Side-chain swaps in a minibinder against a DUF3227 domain-containing protein

An exposed strand edge offers backbone hydrogen bonds, but a partner must displace water to make them and must accommodate the side chains on either side. At this site on the DUF3227 domain-containing protein from the DPANN group, those side chains are a mixture of greasy, aromatic and charged. All structures and binding effects described here were predicted by computation, and none was measured.

Target sequence: MELKIKIIIEILGSPKEHVEKTINGVMEELEKREIKILKKEVNKPKEVEKFFSTFADVEFECKDWDVLIDICFDFMPSVVEIIEPLELKFEGKKMEELLNDLLAKLHKNSMMMRNLHAENVQMKRELGRENG

Starting minibinder, 84 residues: SRRERLRRALREILKELEELREKAKKGEATDEEVEEVVSKALDVIADVVGEDAEFAHYGGFPHAPSAYNKLSSYVAAVEYLLDQ

Predicted complex (target, then binder):
């Protein structure tokens, strides 16, 4: 099944140049995925109080729900819209498969986040407290 | 100390964000309430991060499908800073 998807990926941060570099790097990684990009727009950072906000608006096609789910976990879009198809028909078994695939990705990401956190705590103890 | 004051501010804004998020879950948070708490959160985050530090966070700013999702992004950002 061909899925037509729109996502919005947003970055809030500072300084402005770091935000620009970050969103452009994110787009480079997105373009490596198994998708056909139909439209993309990377906006210039706008000042939001003491920070800068930017977003990328991307419309793409993909063939598998797995690809879409991977993108959602890897790029953390603020908005996901299924443009086509407008209606989906799933057998219960197919829905079960999709949910179990989602659960596997959640368990994998949860393990990775715990490992990165432990590594950060260890590095801070070895380096001492950083200023600023 | 300044560090203690900033961490207390982070814990305080986290509670405010979480409480409003629960109201938003019930459809009971107004746009005005959300904007006020988000503005307070941004001020606290700015004080913690500092002007010279590089910072970037994914999230619904300002594009979020709901107040719940928007507030959840700020909760995640504040929790991240508290773990630092």
């Amino acid at each position: 099944m061909e899925l037509k998807i729109k996502i919005i990926i947003e970055i809030l941060g500072s300084p402005k140049e770091h935000v620009e570099k970050t969103i452009n790097g994110v787009m480079e990684e997105l373009e490596k995925r198994e998708i056909k990009i139909l439209k993309k727009e990377v906006n210039k950072p706008k000042e939001v109080e003491k920070f800068f906000s930017t977003f990328a608006d991307v419309e793409f096609e993909c063939k598998d729900w797995d690809v879409l789910i991977d993108i959602c976990f890897d790029f953390m879009p603020s908005v996901v819209e299924i443009i086509e198809p407008l209606e989906l028909k799933f057998e219960g078994k197919k829905m079960e498969e999709l949910l179990n695939d989602l659960l596997a990705k959640l368990h994998k990401n949860s393990m990775m986040m715990r490992n990165l956190h432990a590594e950060n705590v260890q590095m801070k103890r070895e380096l001492g407290r950083e200023n600023g | 100390s300044r560090r203690e004051r900033l961490r207390r501010a982070l814990r305080e804004i986290l509670k405010e964000l979480e409480e409003l998020r629960e109201k938003a879950k019930k459809g009971e948070a107004t746009d005005e309430e959300v904007e006020e708490v988000v503005s307070k959160a941004l001020d606290v985050i700015a004080d913690v991060v500092g002007e010279d530090a590089e910072f970037a966070h994914y999230g619904g700013f300002p594009h979020a499908p709901s107040a719940y999702n928007k507030l959840s992004s700020y909760v995640a950002a504040v929790e991240y800073l508290l773990d630092q």

In the starting model, a short binder strand and the following loop paired with the backbone of target Glu10, Leu12 and Ser14, while the binder's second helix lay against target Glu49, Lys50 and Phe51. Each trial made swaps in the template, meaning the best binder so far, and was judged against it.

Trial 1, Ala53→Met/Ala56→Ser, was predicted to destabilize the complex. Binder Ala53 had grazed target Ser14 and Pro15, and binder Ala56 had sat lightly against target Ile11, Leu12, Gly13, His18 and Thr22. The variant could not be placed reliably, so the effects of added bulk and added polarity remained unresolved.

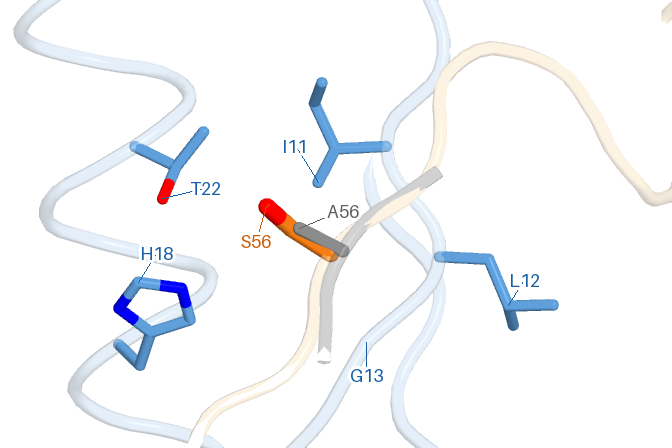
Binder Ala56→Ser, with the old side chain gray, the new one orange, and target Ile11, Leu12, Gly13, His18 and Thr22 blue. Dashes in these pictures mark polar contacts in a single prediction; a bond that most other predictions lack is treated as absent in the text.

In trial 2, Phe55→Ser/Asp83→His was predicted to be damaging. Binder Phe55 had rested on target Gly13 and Phe51, whereas binder Asp83 had no lasting contact. No dependable binding mode emerged, but removal of the aromatic ring seemed the likelier cause, since serine covers little nonpolar surface.

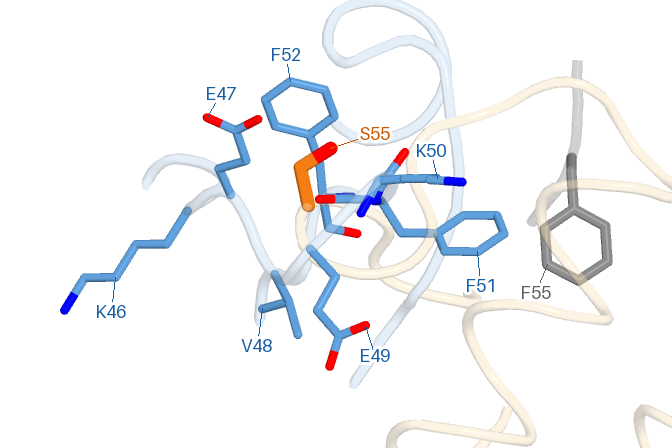
Binder Phe55→Ser, with the variant laid onto the template's pose and target Lys46 through Phe52 drawn.

Trial 3 combined Val49→Ile/Ala56→Glu/Gly59→Phe and was predicted to destabilize the complex. Binder Gly59 had made backbone hydrogen bonds with target Glu10 and Ser78. Large side chains there and at binder position 56 may have crowded the strand pairing, although the variant's placement was too uncertain to show this.

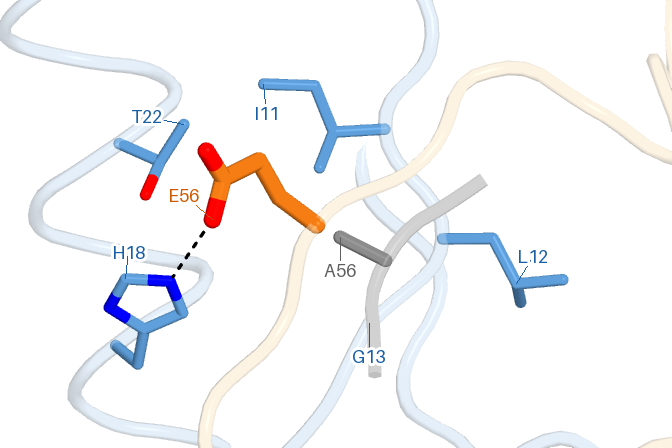
Binder Ala56→Glu beside target Ile11, Leu12, Gly13, His18 and Thr22.

Trial 4, Tyr58→Pro/His63→Tyr, was predicted to stabilize the complex and became the template. Binder Tyr58 had reached target Ile9, Ile11, Val26 and Met76, of which proline kept only Met76. Binder Tyr63 still leaned on target Glu10 and Phe55, but lacked histidine's hydrogen bonds to Glu10 and its contact with target Ile8. Binder Phe61 gained packing against target Glu10, while binder Gly59 and Gly60 lost their bonds to target Ser78. These changes, mostly losses, did not explain the improvement.

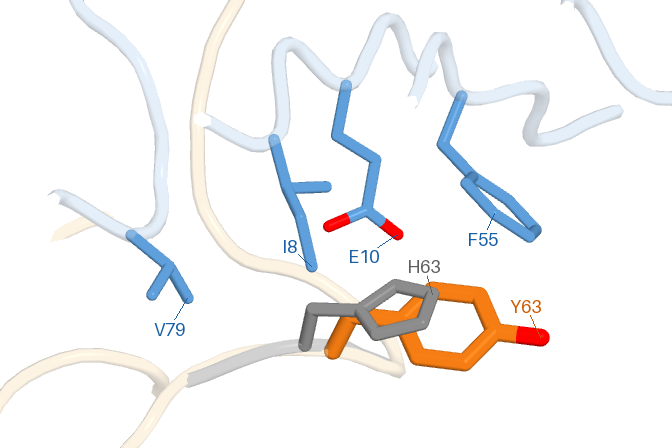
Binder His63→Tyr with target Ile8, Glu10, Phe55 and Val79.

For trial 5, Ser39→Thr/Phe61→Ile was predicted to be severely damaging. Binder Ser39 had hydrogen-bonded to target Glu49, and binder Phe61 had covered target Glu10 and Leu12. Threonine keeps a hydroxyl, so trading a flat ring for branched isoleucine was the more suspicious change, but there was no trustworthy structure to check.

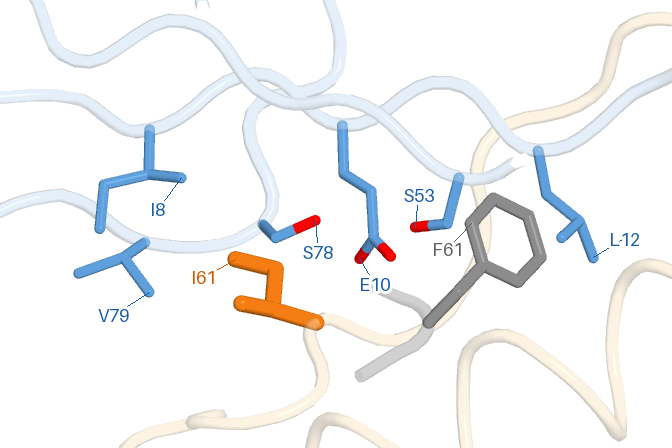
Binder Phe61→Ile near target Glu10, Leu12, Ser53 and Ser78.

Trial 6, Asp43→Asn/Pro58→Ile, was predicted to destabilize the complex greatly. Binder Asp43 had sat near the like-charged target Glu49, and binder Pro58 had touched target Met76. Any relief from neutralizing the acid was apparently outweighed, perhaps by a poor fit of isoleucine. The new geometry remained undefined.

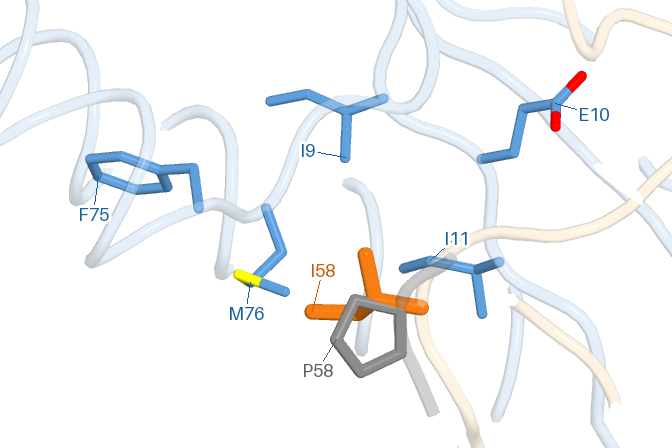
Binder Pro58→Ile among target Ile9, Glu10, Ile11, Phe75 and Met76.

In trial 7, Glu54→Gln/Pro58→Asn/Pro62→Gln was predicted to be damaging. Binder Glu54 had lain against target Pro15 and His18, and binder Pro62 against target Glu10 and Ser53. The variant found no convincing position. Polar asparagine may have suited target Met76 poorly, but no swap could be blamed individually.

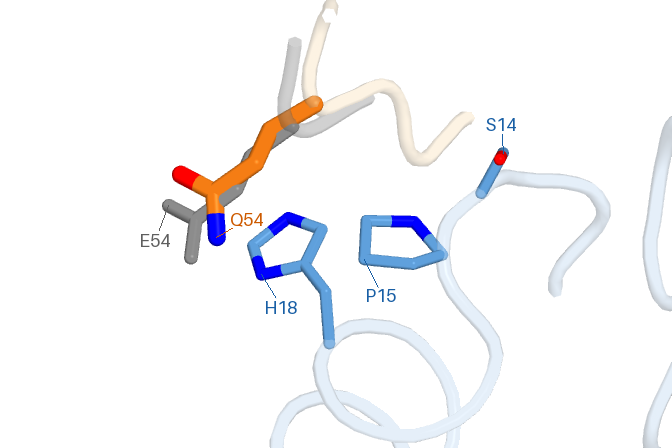
Binder Glu54→Gln next to target Ser14, Pro15 and His18.

Trial 8 introduced Pro58→Glu/Pro62→Glu, which was predicted to destabilize the complex sharply. The new contacts could not be assigned. Binder position 58 had faced nonpolar target residues, including Met76, where stripping water from a carboxylate would probably cost more than in the more polar surroundings of binder position 62.

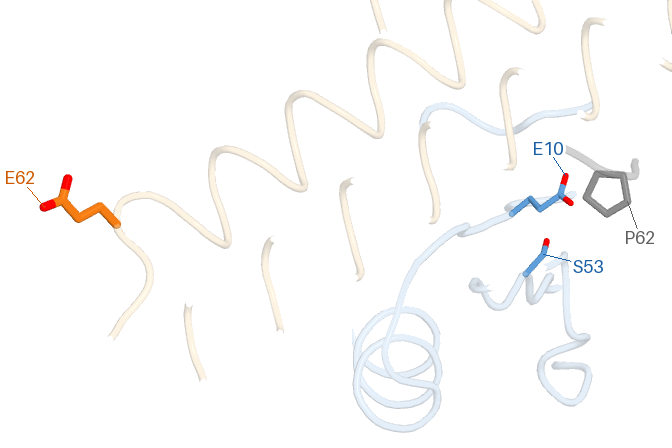
Binder Pro62→Glu, with the variant laid onto the template's pose beside target Glu10 and Ser53.

Trial 9, Glu54→Asp/Phe55→Ile/Phe61→His, was predicted to be highly damaging. It shortened the acid beside target His18 and replaced the phenyl rings that had met target Phe51 and Leu12. Poorer hydrophobic packing was a plausible cause, though no reliable arrangement was obtained.

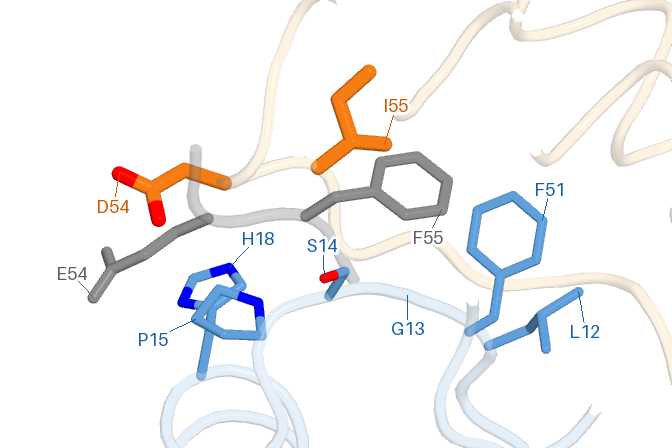
Binder Glu54→Asp/Phe55→Ile with target Leu12, Gly13, Pro15, His18 and Phe51.

In trial 10, Phe55→Ser/Asp83→Leu was predicted to destabilize the complex severely. Binder Asp83 had only brushed target Met113. As in trial 2, the binder could not be positioned with confidence, and the shared swap pointed to the loss of its Phe55 ring from target Gly13 and Phe51.

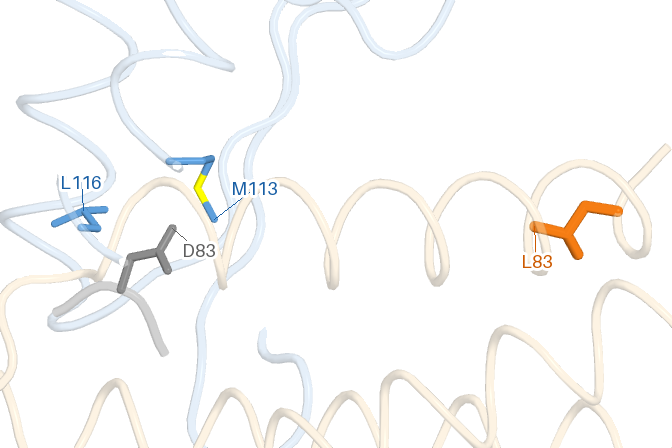
Binder Asp83→Leu, with the variant laid onto the template's pose near target Met113 and Leu116.

Trial 11, Pro62→Glu/Tyr63→Arg, was predicted to be strongly advantageous, and both swaps entered the template. Where proline had simply touched target Glu10 and Ser53, binder Glu62 formed a salt bridge with target Lys46, made a backbone hydrogen bond to target Glu10, and lay against target Val48 and Phe55. Binder Arg63 kept the contact with target Phe55, adding a salt bridge to target Asp57 and backbone hydrogen bonds to target Glu10 and Ser78. Matching charges and restoring the backbone NH that proline lacks may both have helped. The result also suggested that trial 8 had suffered mainly from its swap at position 58.

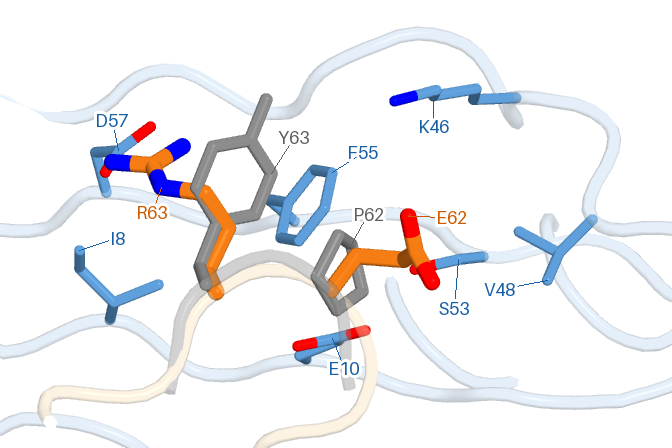
Binder Pro62→Glu/Tyr63→Arg with target Glu10, Lys46, Val48, Phe55 and Asp57.

For trial 12, Ala56→Ile/Glu62→Thr was predicted to be damaging. Binder Ile56 extended alanine's contact with target Thr22 to target His18 and Val19. Binder Thr62 hydrogen-bonded to target Glu10 and Ser53, but gave up the bridge to target Lys46 and the packing on target Val48 and Phe55. Binder Phe61 also lost its packing against target Glu10. These losses may have outweighed the new contacts.

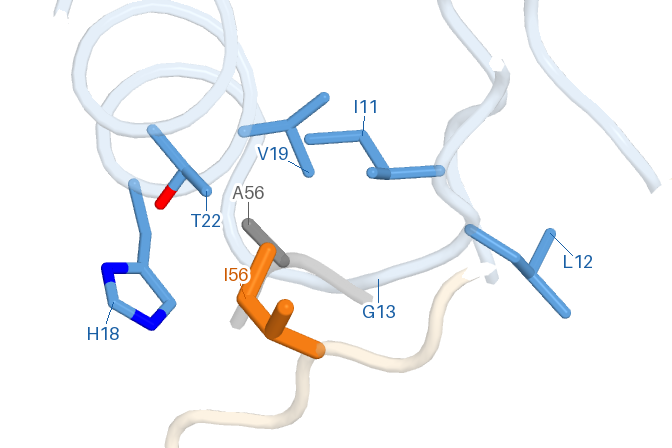
Binder Ala56→Ile facing target His18, Val19 and Thr22.

Trial 13, Glu12→Lys/His57→Tyr/Arg63→His, was predicted to destabilize the complex greatly. Binder position 12 made no steady contact, and binder Tyr57 preserved the backbone pairing with target Leu12. Binder His63 kept arginine's backbone bonds but lost the bridge to target Asp57. Binder Val49 and Phe55 gained packing on target Phe51 and Ser14, respectively, while binder Glu62 left target Phe55. The missing bridge was conspicuous, but the contacts could not establish which swap caused so large a drop.

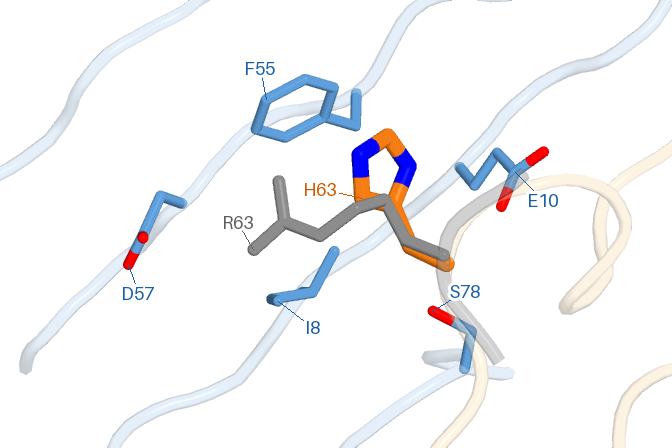
Binder Arg63→His with target Ile8, Glu10, Phe55, Asp57 and Ser78.

In trial 14, Glu18→Lys/Gly59→Ala was predicted to be very damaging. Binder position 18 had no persistent partner on the target, and binder Ala59 still paired with target Glu10. However, binder Phe61 and Glu62 lost their packing on target Glu10 and Phe55, respectively. Glycine permits backbone angles that strain other residues, so even a methyl group may have distorted this loop, consistent with trial 3.

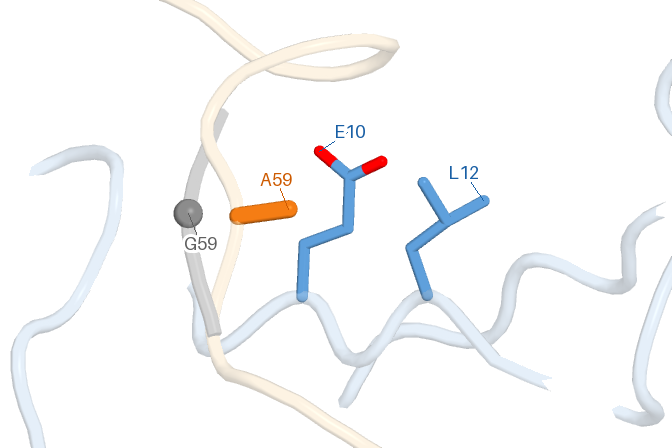
Binder Gly59→Ala beside target Glu10 and Leu12.

Trial 15 paired Ser39→Lys/Glu54→Ser and was predicted to destabilize the complex substantially. Binder Lys39 touched target Glu49 without serine's hydrogen bond, and formed no salt bridge despite the opposite charges. Binder Ser54 exchanged packing on target Pro15 and His18 for a hydrogen bond to that histidine. The binder shifted and its Glu62 lost the bridge to target Lys46, so part of the cost may have arisen away from the swaps.

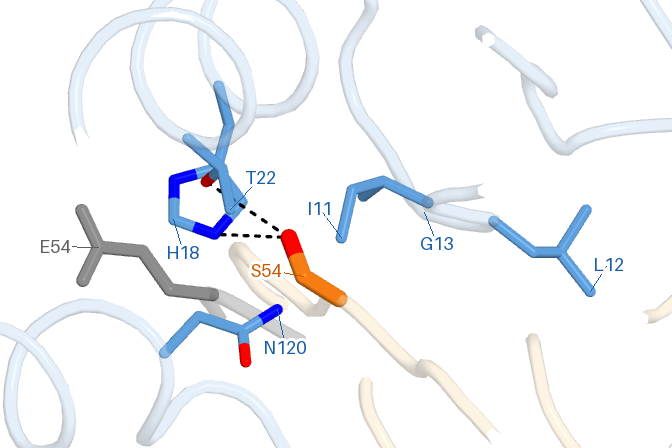
Binder Glu54→Ser, with the old binder laid onto the new pose near target Gly13, His18, Thr22 and Asn120.

Trial 16, Glu54→Ala/Phe61→Leu/Glu62→Arg, was predicted to be severely damaging. The swaps trimmed side chains that had met target Pro15 and Leu12, and reversed the charge facing target Lys46. Repulsion and lost packing were both reasonable explanations, but the modelled complex was too doubtful to distinguish them.

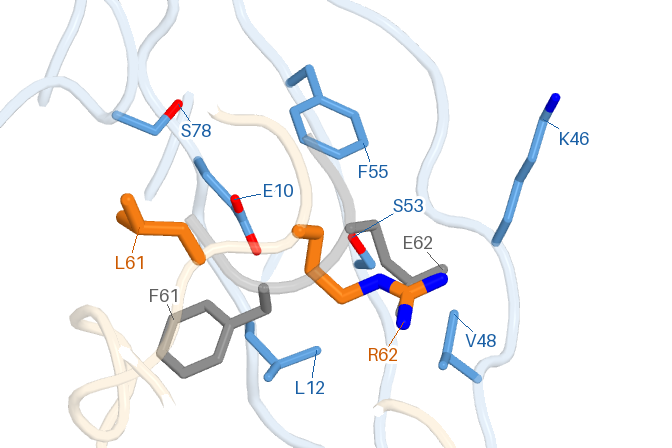
Binder Phe61→Leu/Glu62→Arg with target Glu10, Leu12, Lys46, Val48 and Phe55.

In trial 17, Ala46→Arg/Glu54→Arg/Glu62→Asp was predicted to destabilize the complex strongly. Both arginines retained the earlier packing, but binder Arg46 brought positive charge close to target Lys50. Binder Asp62 still bridged to target Lys46, yet the shorter acid sat near target Glu10 and no longer reached target Val48 or Phe55. Binder Arg63 also lost its backbone bond to target Ser78. Keeping the bridge was apparently not enough amid these repulsions and losses.

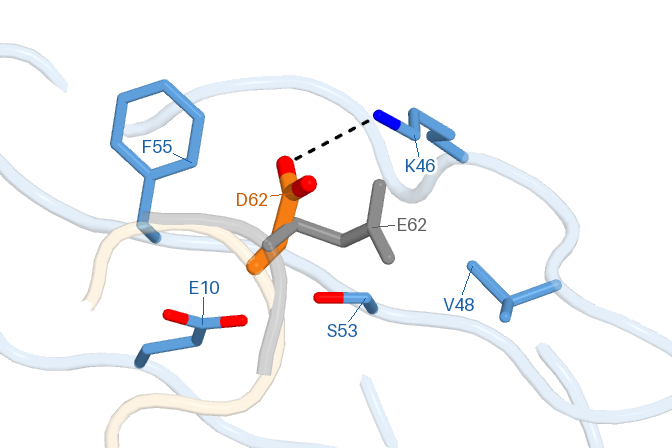
Binder Glu62→Asp among target Glu10, Lys46, Val48, Ser53 and Phe55.

Trial 18, Ile45→Met/Pro58→Tyr, was predicted to be tolerated, with essentially no change, and the template stayed as it was. Binder Met45 met target Phe51 as isoleucine had, and binder Val49 joined it. Binder Tyr58 traded target Met76 for target Ile9, Ile11 and Val26, while binder Ala56 left target Thr22. Position 58 thus appeared to accept either ring, each with different nonpolar partners.

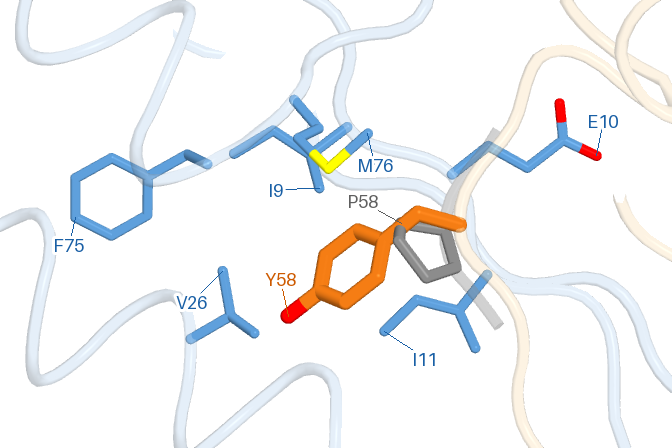
Binder Pro58→Tyr with target Ile9, Ile11, Val26, Phe75 and Met76.

Trial 19, Ile45→Met/Ala53→Gly/Arg63→His, was predicted to be advantageous and became the template. Binder Met45 stayed on target Phe51, and binder Gly53, like alanine, only skimmed target Ser14 and Pro15. Binder His63 lost the bridge to target Asp57 but made an additional hydrogen bond to target Glu10, absent in trial 13. Binder Val49 gained contact with target Phe51, and binder Phe55 and Tyr74 with target Leu12, although binder Glu62 left target Phe55. Broader hydrophobic packing may have contributed, but no swap could take sole credit. The drop in trial 13 now seemed more likely to involve its other swaps.

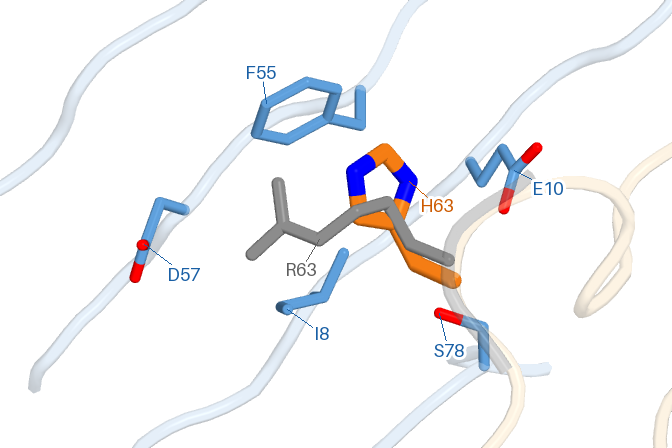
Binder Arg63→His beside target Ile8, Glu10, Phe55, Asp57 and Ser78.

The trial 19 design was the best overall and was predicted to form a far more stable complex than the start. It carried Ile45→Met/Ala53→Gly/Tyr58→Pro/Pro62→Glu, with position 63 back at histidine.

Final sequence: SRRERLRRALREILKELEELREKAKKGEATDEEVEEVVSKALDVMADVVGEDGEFAHPGGFEHAPSAYNKLSSYVAAVEYLLDQ

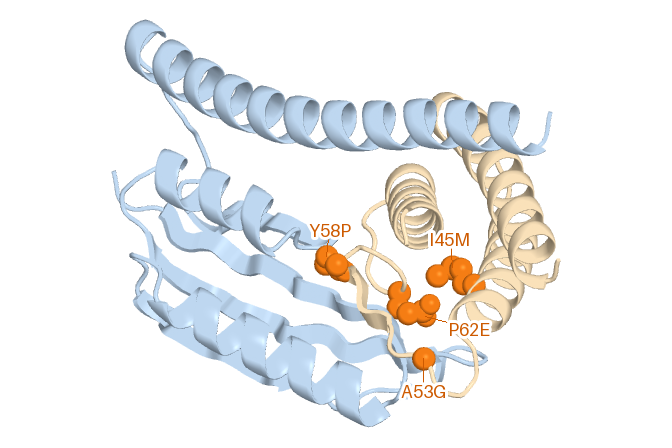
The whole final complex, with the target pale blue, the binder pale orange, and side chains that differ from the start as orange spheres.

The predictions favored a binder whose residues 55, 57 and 59 paired with the backbone of target Ser14, Leu12 and Glu10, with nonpolar packing alongside. That packing came from phenylalanines at binder positions 55 and 61, from binder Tyr74 on target Leu12, and from binder Leu42, Met45, Ala46 and Val49 around target Phe51. Within the binder's strand and loop, they favored alanine at 56, proline or tyrosine at 58, and glycine at 59. Glutamate at binder position 62 had the charge and reach to meet target Lys46 and Val48, while binder position 63 could use histidine toward target Glu10 or arginine toward target Asp57. Every template also kept binder Ser39, Glu54 and His57.

The predictions disfavored variants that replaced either of those binder phenylalanines, enlarged binder position 56 or 59, or put isoleucine, asparagine or glutamate at 58. They also went against shortening or reversing the acid at binder position 62 and bringing positive charge beside target Lys50. Because every trial combined swaps, each of these preferences remained an inference from combinations.